Scientist: The target is 50S ribosomal protein L29 from an unclassified Rickettsia: MTDLKSLKKEVVHKTIEELNKNLIFFKKELFNLRFQQTLGELKNTSRFSFVKKSIARINTELTKRSESEEY

The starting nanobody, numbered sequentially along its chain, is: QVQLQESGGGLVQPGGSLRLSCAASGSIASNNLMGWYRQTPGNQRELVATILSGGSAYYADSLKGRFTISRENAENTVYLQMNSLKPEDTAIYYCKYVDMDSVDDDYKYWGQGTQVTVSS

Here is the predicted structure of the unmutated complex.
């Protein structure tokens, strides 16, 4: 997993399939981190923030591509 | 935009039982967690039990066997059955709701709390 600066650079170069795979991965991680937080067991708060922002950035890129899609 | 309404608290003698209810209303996410926490004066809220919208329940180890959490998804309502109550269970019980999929900061909500008092 890279930092947010590296993720921002990488997202624009990934295929839609790669972005969707990353999105599934981060959503699973978000669920686990949020469950840990709910139980009072969350240790890595910076990872929690990173995962949330990563999901948002991937969704933004997917939306950009859907608006410029050609057939 | 989730509102929680707790009910069912009150005064009970040691060894007695109570059933707490919490109804959630508003914009309810399909993948959510609801649960119960309790707080005594001077202490942080502590976990009692949680239950996912899929039905999986989790309990604090010290309370396992005496308390049972359940939910009715058609009504977005969770219940906490509390049996064999002890004076140590005296606390304000808070319902909690969590949107498990939200990336926004407004993903969790608390109820107003209901008092449970266990005293002879």
């Amino acid at each position: 997993m890279t930092d947010l600066k590296s993720l921002k650079k990488e997202v624009v170069h990934k295929t839609i399939e790669e972005l969707n795979k990353n999105l599934i991965f981060f959503k699973k991680e978000l669920f686990n981190l949020r469950f840990q937080q709910t139980l009072g067991e969350l240790k890595n708060t910076s990872r929690f923030s990173f995962v949330k922002k990563s999901i948002a950035r991937i969704n933004t890129e997917l939306t950009k591509r859907s608006e410029s899609e050609e057939y | 935009q989730v509102q929680l309404q707790e009910s069912g608290g009150g005064l009970v003698q040691p060894g007695g039982s109570l059933r707490l209810s919490c109804a959630a209303s508003g914009s309810i996410a399909s993948n959510n967690l609801m649960g119960w926490y309790r707080q005594t004066p001077g202490n942080q809220r502590e976990l009692v039990a949680t239950i996912l919208s899929g039905g999986s329940a989790y309990y604090a180890d010290s309370l396992k066997g005496r308390f049972t959490i359940s939910r009715e998804n058609a009504e977005n309502t969770v219940y906490l059955q509390m049996n064999s109550l002890k004076p140590e269970d005296t606390a304000i019980y808070y319902c909690k709701y969590v949107d498990m999929d939200s990336v926004d900061d407004d993903y969790k909500y608390w109820g107003q709390g209901t008092q449970v008092t266990v005293s002879s």

Colleague: All structures and binding effects discussed here are computed predictions, not laboratory measurements.

Scientist: The first step is Thr50→Ser/Asp101→Glu, in the binder's CDR2 and CDR3. What happens?

Colleague: Thr50 grazes target Phe35, Thr38 and Leu39, and Asp101 grazes target Leu30 and Arg34. The pair scores below the start, which remains the parent sequence. The variant cannot be placed reliably on the target, and neither substitution can be singled out.

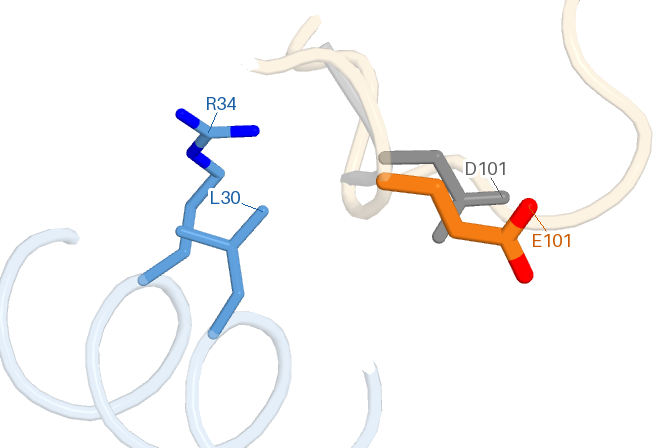
Asp101→Glu, with the old side chain in gray, the new one in orange, and target Leu30 and Arg34 in blue. Each close-up shows one of several predicted models, with close polar atoms joined by dashes; the text counts only contacts that most of the models share.

Scientist: What about Asp99→Gly in CDR3?

Colleague: Asp99 hydrogen-bonds through its backbone to target Arg34. Computed binding goes down, and no dependable bound arrangement emerges. Glycine could make the same bond, so its flexibility may be the problem, loosening the loop.

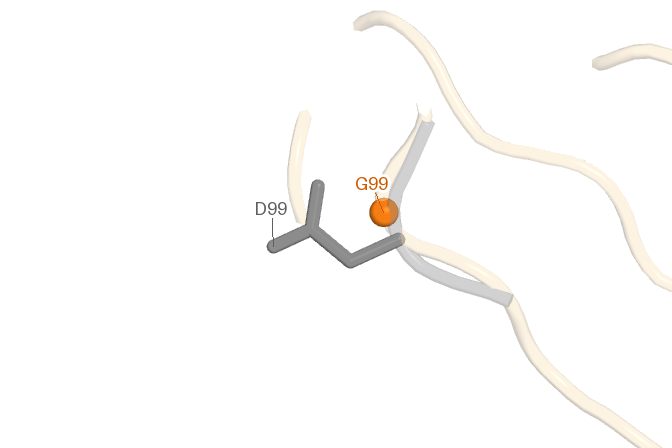
Asp99→Gly in the binder.

Scientist: And Asp101→Tyr, in the same loop?

Colleague: Asp101 makes only glancing contact with target Leu30 and Arg34. This variant scores above the parent sequence and replaces it. Tyr101 rests against target Lys27 and Phe31, probably covering nonpolar surface that a short, charged aspartate cannot. That seems to outweigh two losses: binder Leu47's contact with target Leu39, and binder Met100's backbone hydrogen bond to target Arg34.

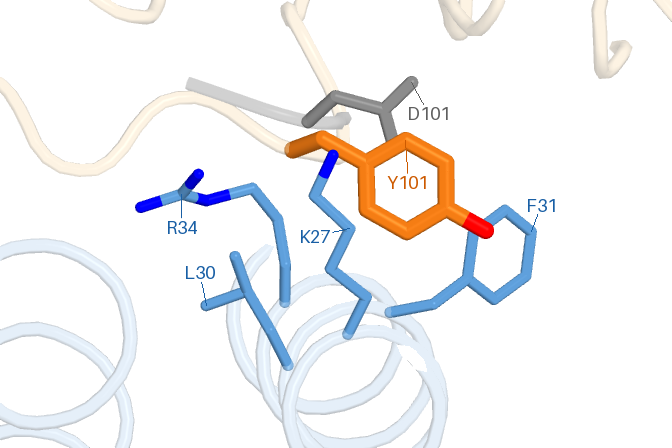
Asp101→Tyr with target Lys27, Leu30, Phe31 and Arg34.

Scientist: What does Tyr107→Phe do in CDR3?

Colleague: Tyr107 lies against target Arg34 and Gln37 and hydrogen-bonds to the latter. Computed binding is about unchanged, so tyrosine stays. Phenylalanine keeps both packing contacts without the hydroxyl, suggesting that the hydrogen bond adds little.

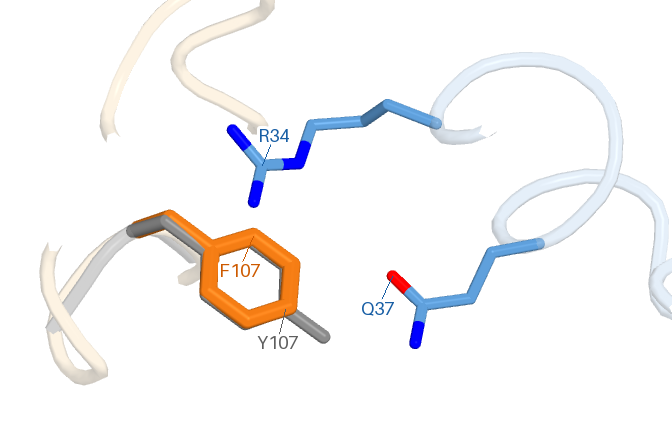
Tyr107→Phe beside target Arg34 and Gln37.

Scientist: How does Val103→Thr fare, also in CDR3?

Colleague: Val103 sits against target Lys52 and Ile55. The variant scores about level with the parent sequence and is not kept. Threonine has a similar branched shape and meets the same residues, so shape may count for more here than being strictly nonpolar.

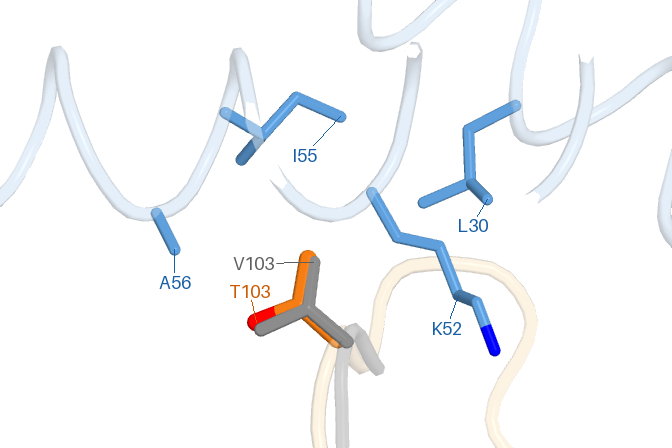
Val103→Thr with target Leu30, Lys52, Ile55 and Ala56.

Scientist: Over in CDR2, what comes of Leu52→Phe?

Colleague: Leu52 leans on target Phe31. With the substitution, computed binding goes down. The new ring still meets Phe31, so the contacts alone do not explain the drop, though a larger, rigid side chain may fit less comfortably.

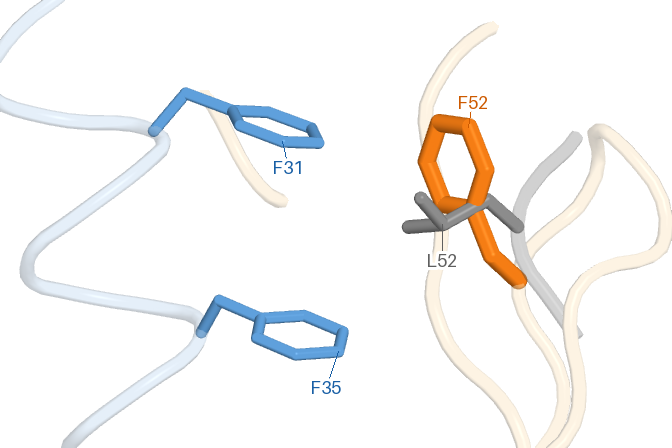
Leu52→Phe near target Phe31 and Phe35.

Scientist: The next step is Met100→Tyr/Tyr101→Ser, both in CDR3. How does it go?

Colleague: Met100 nestles among target Phe31, Arg34 and Phe35, while Tyr101 covers target Lys27 and Phe31. The pair scores far below the parent sequence, with no trustworthy placement on the target. A stiff ring may not fit where methionine does, and serine is too small to replace tyrosine's packing, but this step cannot separate those effects.

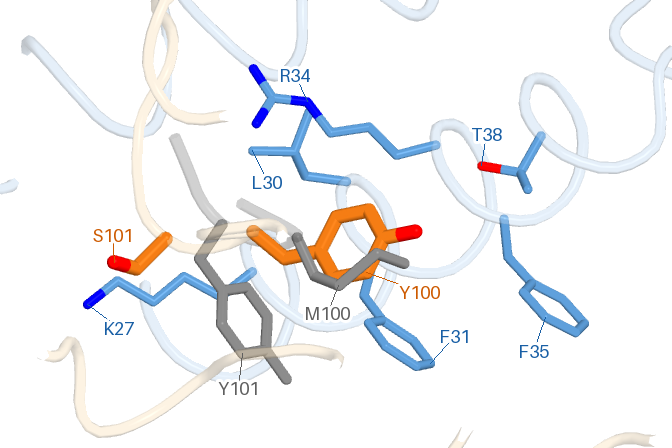
Met100→Tyr/Tyr101→Ser with target Lys27, Leu30, Phe31, Arg34, Phe35 and Thr38.

Scientist: What about Tyr58→Asn in CDR2?

Colleague: Tyr58 contacts target Leu39. Computed binding holds roughly steady, and the parent sequence stands. Asparagine reaches Leu39 too, so an aromatic ring appears dispensable here.

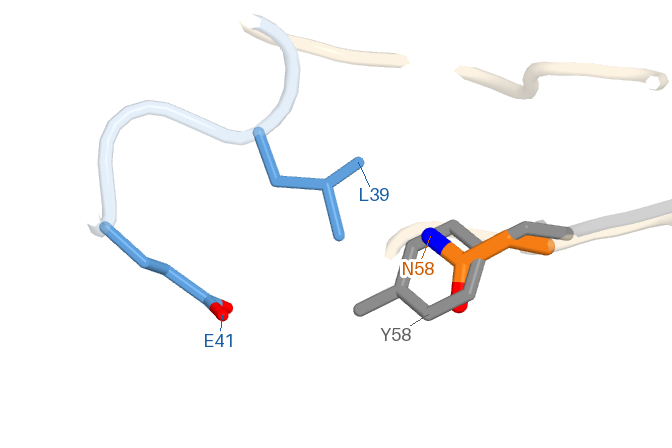
Tyr58→Asn beside target Leu39 and Glu41.

Scientist: And Leu33→Thr in CDR1?

Colleague: Leu33 spans target Phe35 and Thr38. This one scores below the parent sequence. Threonine keeps the Phe35 contact but loses Thr38, probably because it is shorter. Binder Met100 regains its backbone hydrogen bond to target Arg34, apparently without making up the difference.

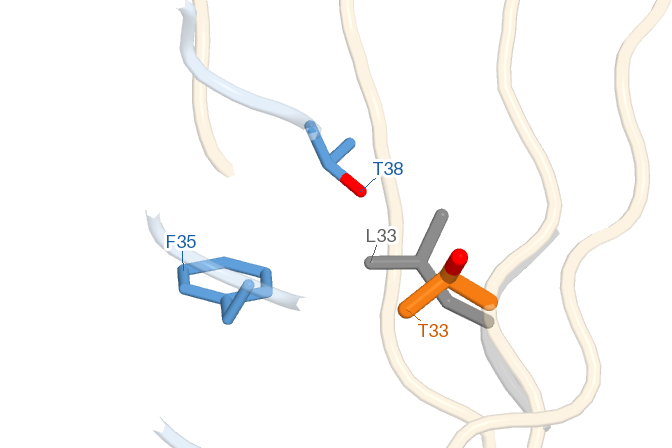
Leu33→Thr with target Phe35 and Thr38.

Scientist: Back in CDR3, what follows from Ser102→Ile?

Colleague: Ser102 forms a backbone hydrogen bond with target Arg34. There is little change in computed binding, so serine remains. Isoleucine makes the same bond, as one might expect of an interaction that uses the main chain.

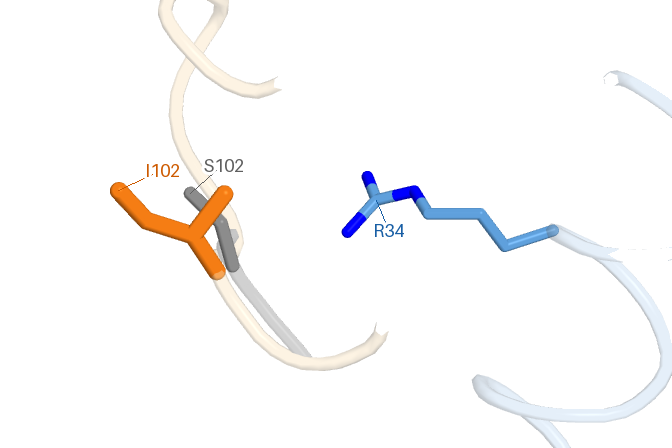
Ser102→Ile next to target Arg34.

Scientist: How about Asp99→Arg in that loop?

Colleague: Asp99 also meets target Arg34 through a backbone hydrogen bond. Computed binding goes up, and Arg99 joins Tyr101 in the parent sequence. The arginine only brushes Arg34 in this model, while binder Tyr101 gains contact with target Leu30. The benefit may be indirect, through the loop's shape or through removing a negative charge near a basic stretch of the target. Charge removal cannot be the whole story, since glycine did that too.

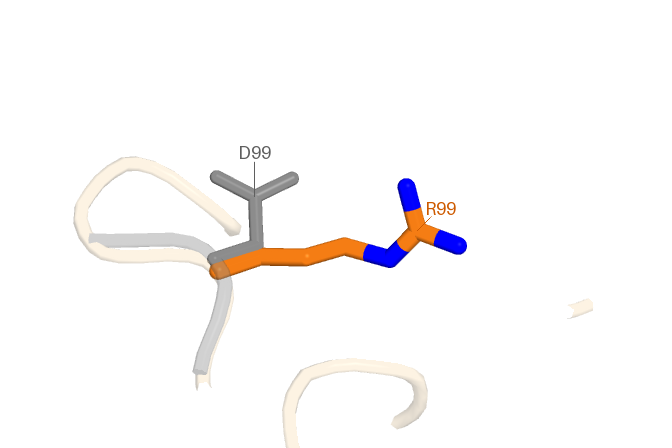
Asp99→Arg in the binder.

Scientist: What does Tyr58→Leu do in CDR2?

Colleague: In the current model, Tyr58 just skims target Phe35. The variant scores below the parent sequence, even though leucine settles against both Phe35 and Leu39 of the target. The contacts do not account for this result.

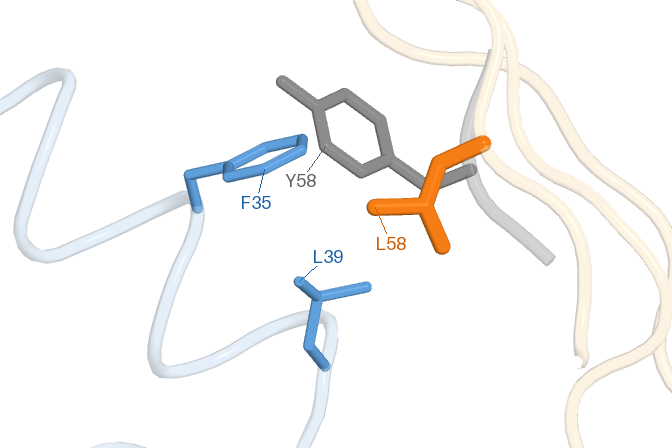
Tyr58→Leu with target Phe35 and Leu39.

Scientist: Next comes Tyr107→Ala/Lys108→Asp in CDR3. What is the result?

Colleague: Tyr107 presses against target Arg34 and Gln37, while Lys108 has no consistent partner on the target. The pair scores above the parent sequence, and both substitutions are carried forward. Ala107 only grazes Arg34, and Asp108 only grazes Gln37. Elsewhere, binder Leu47 regains target Leu39, binder Val98 gains target Thr38, and binder Met100 recovers its backbone bond to Arg34, although binder Tyr101 leaves target Leu30. The pair may let the rest of the interface seat better, but this step alone credits neither substitution.

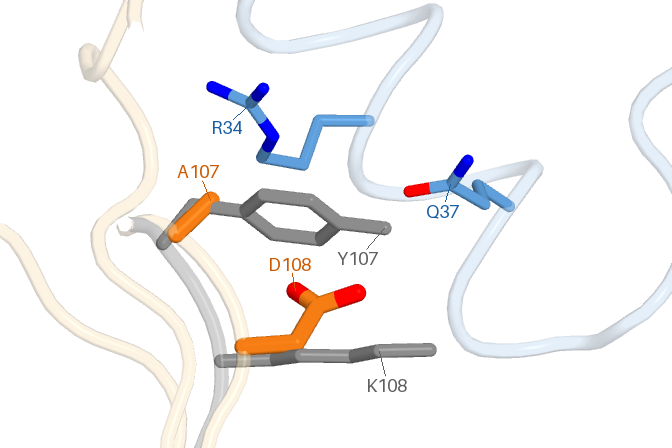
Tyr107→Ala/Lys108→Asp near target Arg34 and Gln37.

Scientist: What happens with Met100→Phe?

Colleague: Met100 touches target Phe31, Arg34 and Phe35, and its backbone bonds to Arg34. Computed binding goes down sharply, and the bound arrangement becomes uncertain. Together with the earlier variant containing Tyr100, this suggests that the site suits a slender, flexible side chain better than a ring.

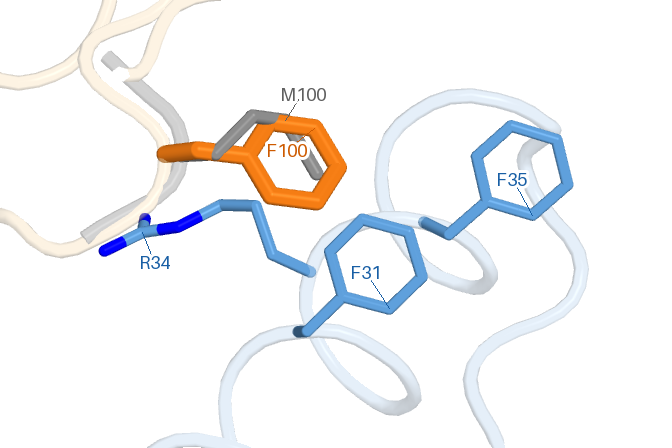
Met100→Phe among target Phe31, Arg34 and Phe35.

Scientist: And Ala107→Tyr, with binder Asp108 left in place?

Colleague: Ala107 hardly reaches target Arg34. Restoring tyrosine scores far below the parent sequence. The ring again lies against target Arg34 and Gln37 and hydrogen-bonds to Gln37, but binder Arg99 and Met100 lose the backbone bonds to Arg34 that both make in the parent sequence. Alanine therefore matters, at least alongside Asp108, probably by leaving Arg34 room to meet the loop's backbone.

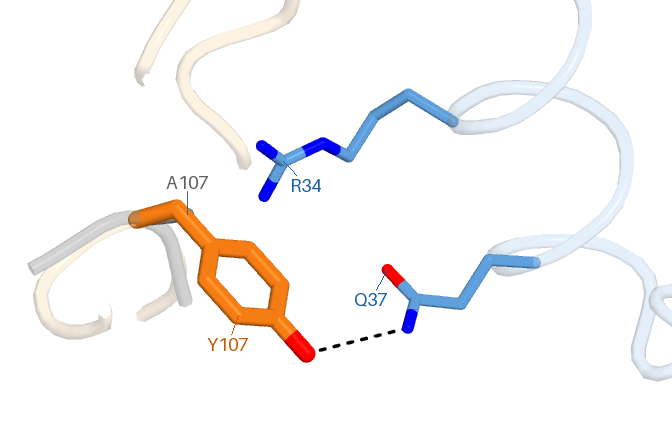
Ala107→Tyr beside target Arg34 and Gln37.

Scientist: How does Leu33→Phe/Ser102→Asp fare, across CDR1 and CDR3?

Colleague: Leu33 rests on target Phe35 and Thr38, and Ser102's backbone bonds to target Arg34. Computed binding goes down a long way, leaving no reliable model of the complex. The ring might crowd the target helix, or aspartate might disturb the loop, but their effects cannot be told apart.

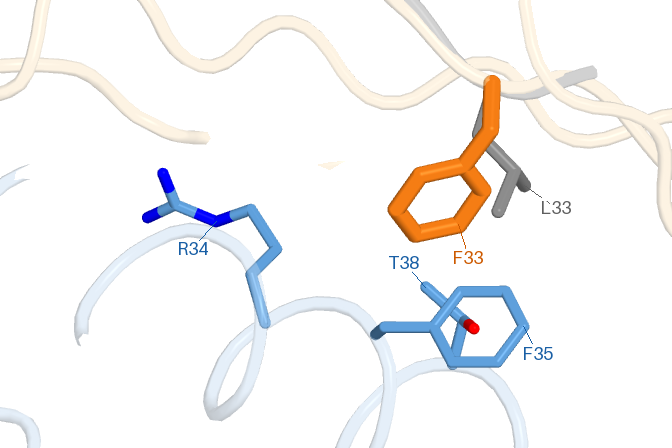
Leu33→Phe, laid onto the earlier design's pose, with target Arg34, Phe35 and Thr38.

Scientist: What about Leu52→Tyr in CDR2?

Colleague: Leu52 still contacts target Phe31. The substitution scores below the parent sequence. Tyrosine keeps that contact, but binder Val98 loses target Thr38. Both aromatic replacements tried here lower predicted binding, which points to limited room for a ring.

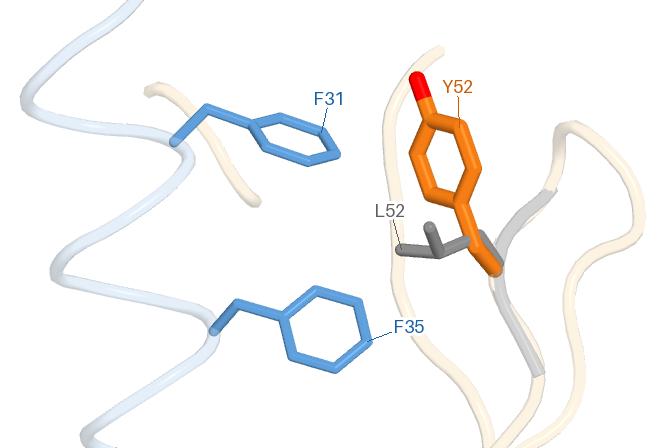
Leu52→Tyr with target Phe31 and Phe35.

Scientist: In CDR1, what comes of Asn32→Asp?

Colleague: Asn32 makes no lasting contact with the target. Computed binding stays about where it was, and asparagine is retained. Aspartate finds no steady partner either, which probably explains why its charge matters so little.

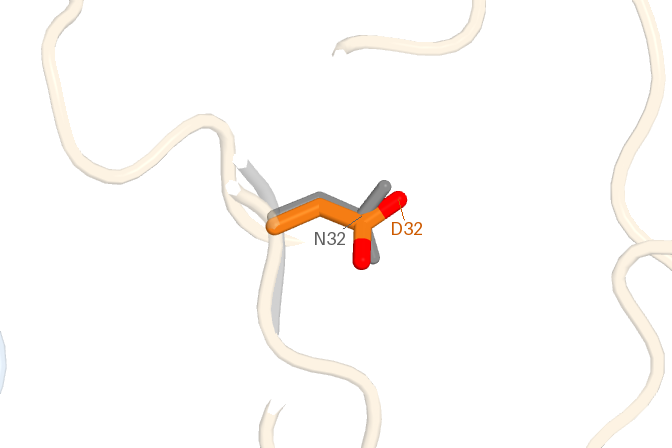
Asn32→Asp in the binder.

Scientist: And Tyr58→Phe in CDR2?

Colleague: Tyr58 now lies against target Leu39. The variant scores about even with the parent sequence and is not adopted. Phenylalanine contacts target Phe35 instead, so the hydroxyl seems unnecessary, and one nonpolar contact may stand in for another.

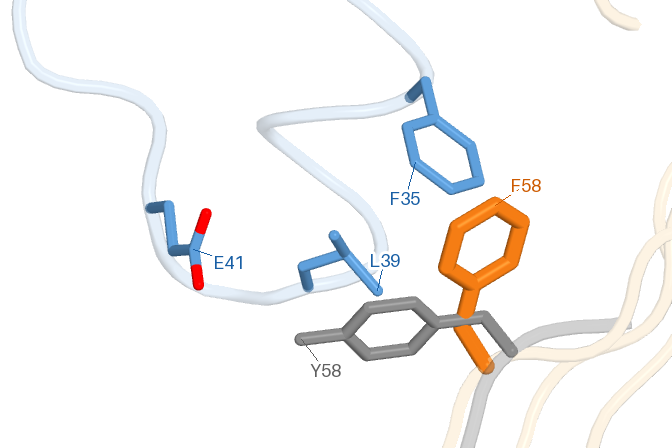
Tyr58→Phe with target Phe35, Leu39 and Glu41.

Scientist: Which design is best overall?

Colleague: The one carrying Asp99→Arg/Asp101→Tyr/Tyr107→Ala/Lys108→Asp. It scores far above the start in predicted binding, and its interface is modelled with confidence. Its sequence is: QVQLQESGGGLVQPGGSLRLSCAASGSIASNNLMGWYRQTPGNQRELVATILSGGSAYYADSLKGRFTISRENAENTVYLQMNSLKPEDTAIYYCKYVRMYSVDDDADYWGQGTQVTVSS

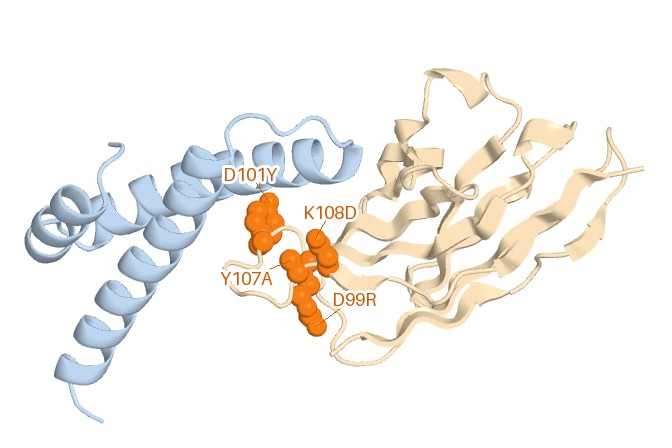
The whole final complex, with the target pale blue, the binder pale orange, and side chains that differ from the start as orange spheres.

Scientist: So what does this target want from a binder?

Colleague: The predictions favor nonpolar packing along the target helix that carries Phe31, Phe35, Thr38 and Leu39, with target Arg34 held by the backbone of binder residues 99, 100 and 102. In CDR3, they favor flexible methionine at 100, tyrosine at 101 against target Lys27 and Phe31, arginine at 99, and a small alanine at 107 alongside Asp108.

Around that core, binder Leu33 covers target Phe35 and Thr38, binder Leu52 meets target Phe31, and binder Val98 touches target Arg34 and Thr38. From the framework, Tyr37 hydrogen-bonds to the backbone of target Thr38, and Leu47 contacts target Leu39. Binder positions 37, 47 and 98 are never varied, so their preferences are unknown. There is some freedom elsewhere in the binder: aspartate at 32, isoleucine at 102, threonine at 103, and asparagine or phenylalanine at 58 each leave computed binding about the same.

The predictions disfavor aromatic rings at binder positions 52 and 100, glycine at 99, threonine at 33, leucine at 58, and tyrosine at 107 next to Asp108. They favor keeping the CDR3 backbone engaged with target Arg34, even at the cost of a large side chain that makes contacts of its own.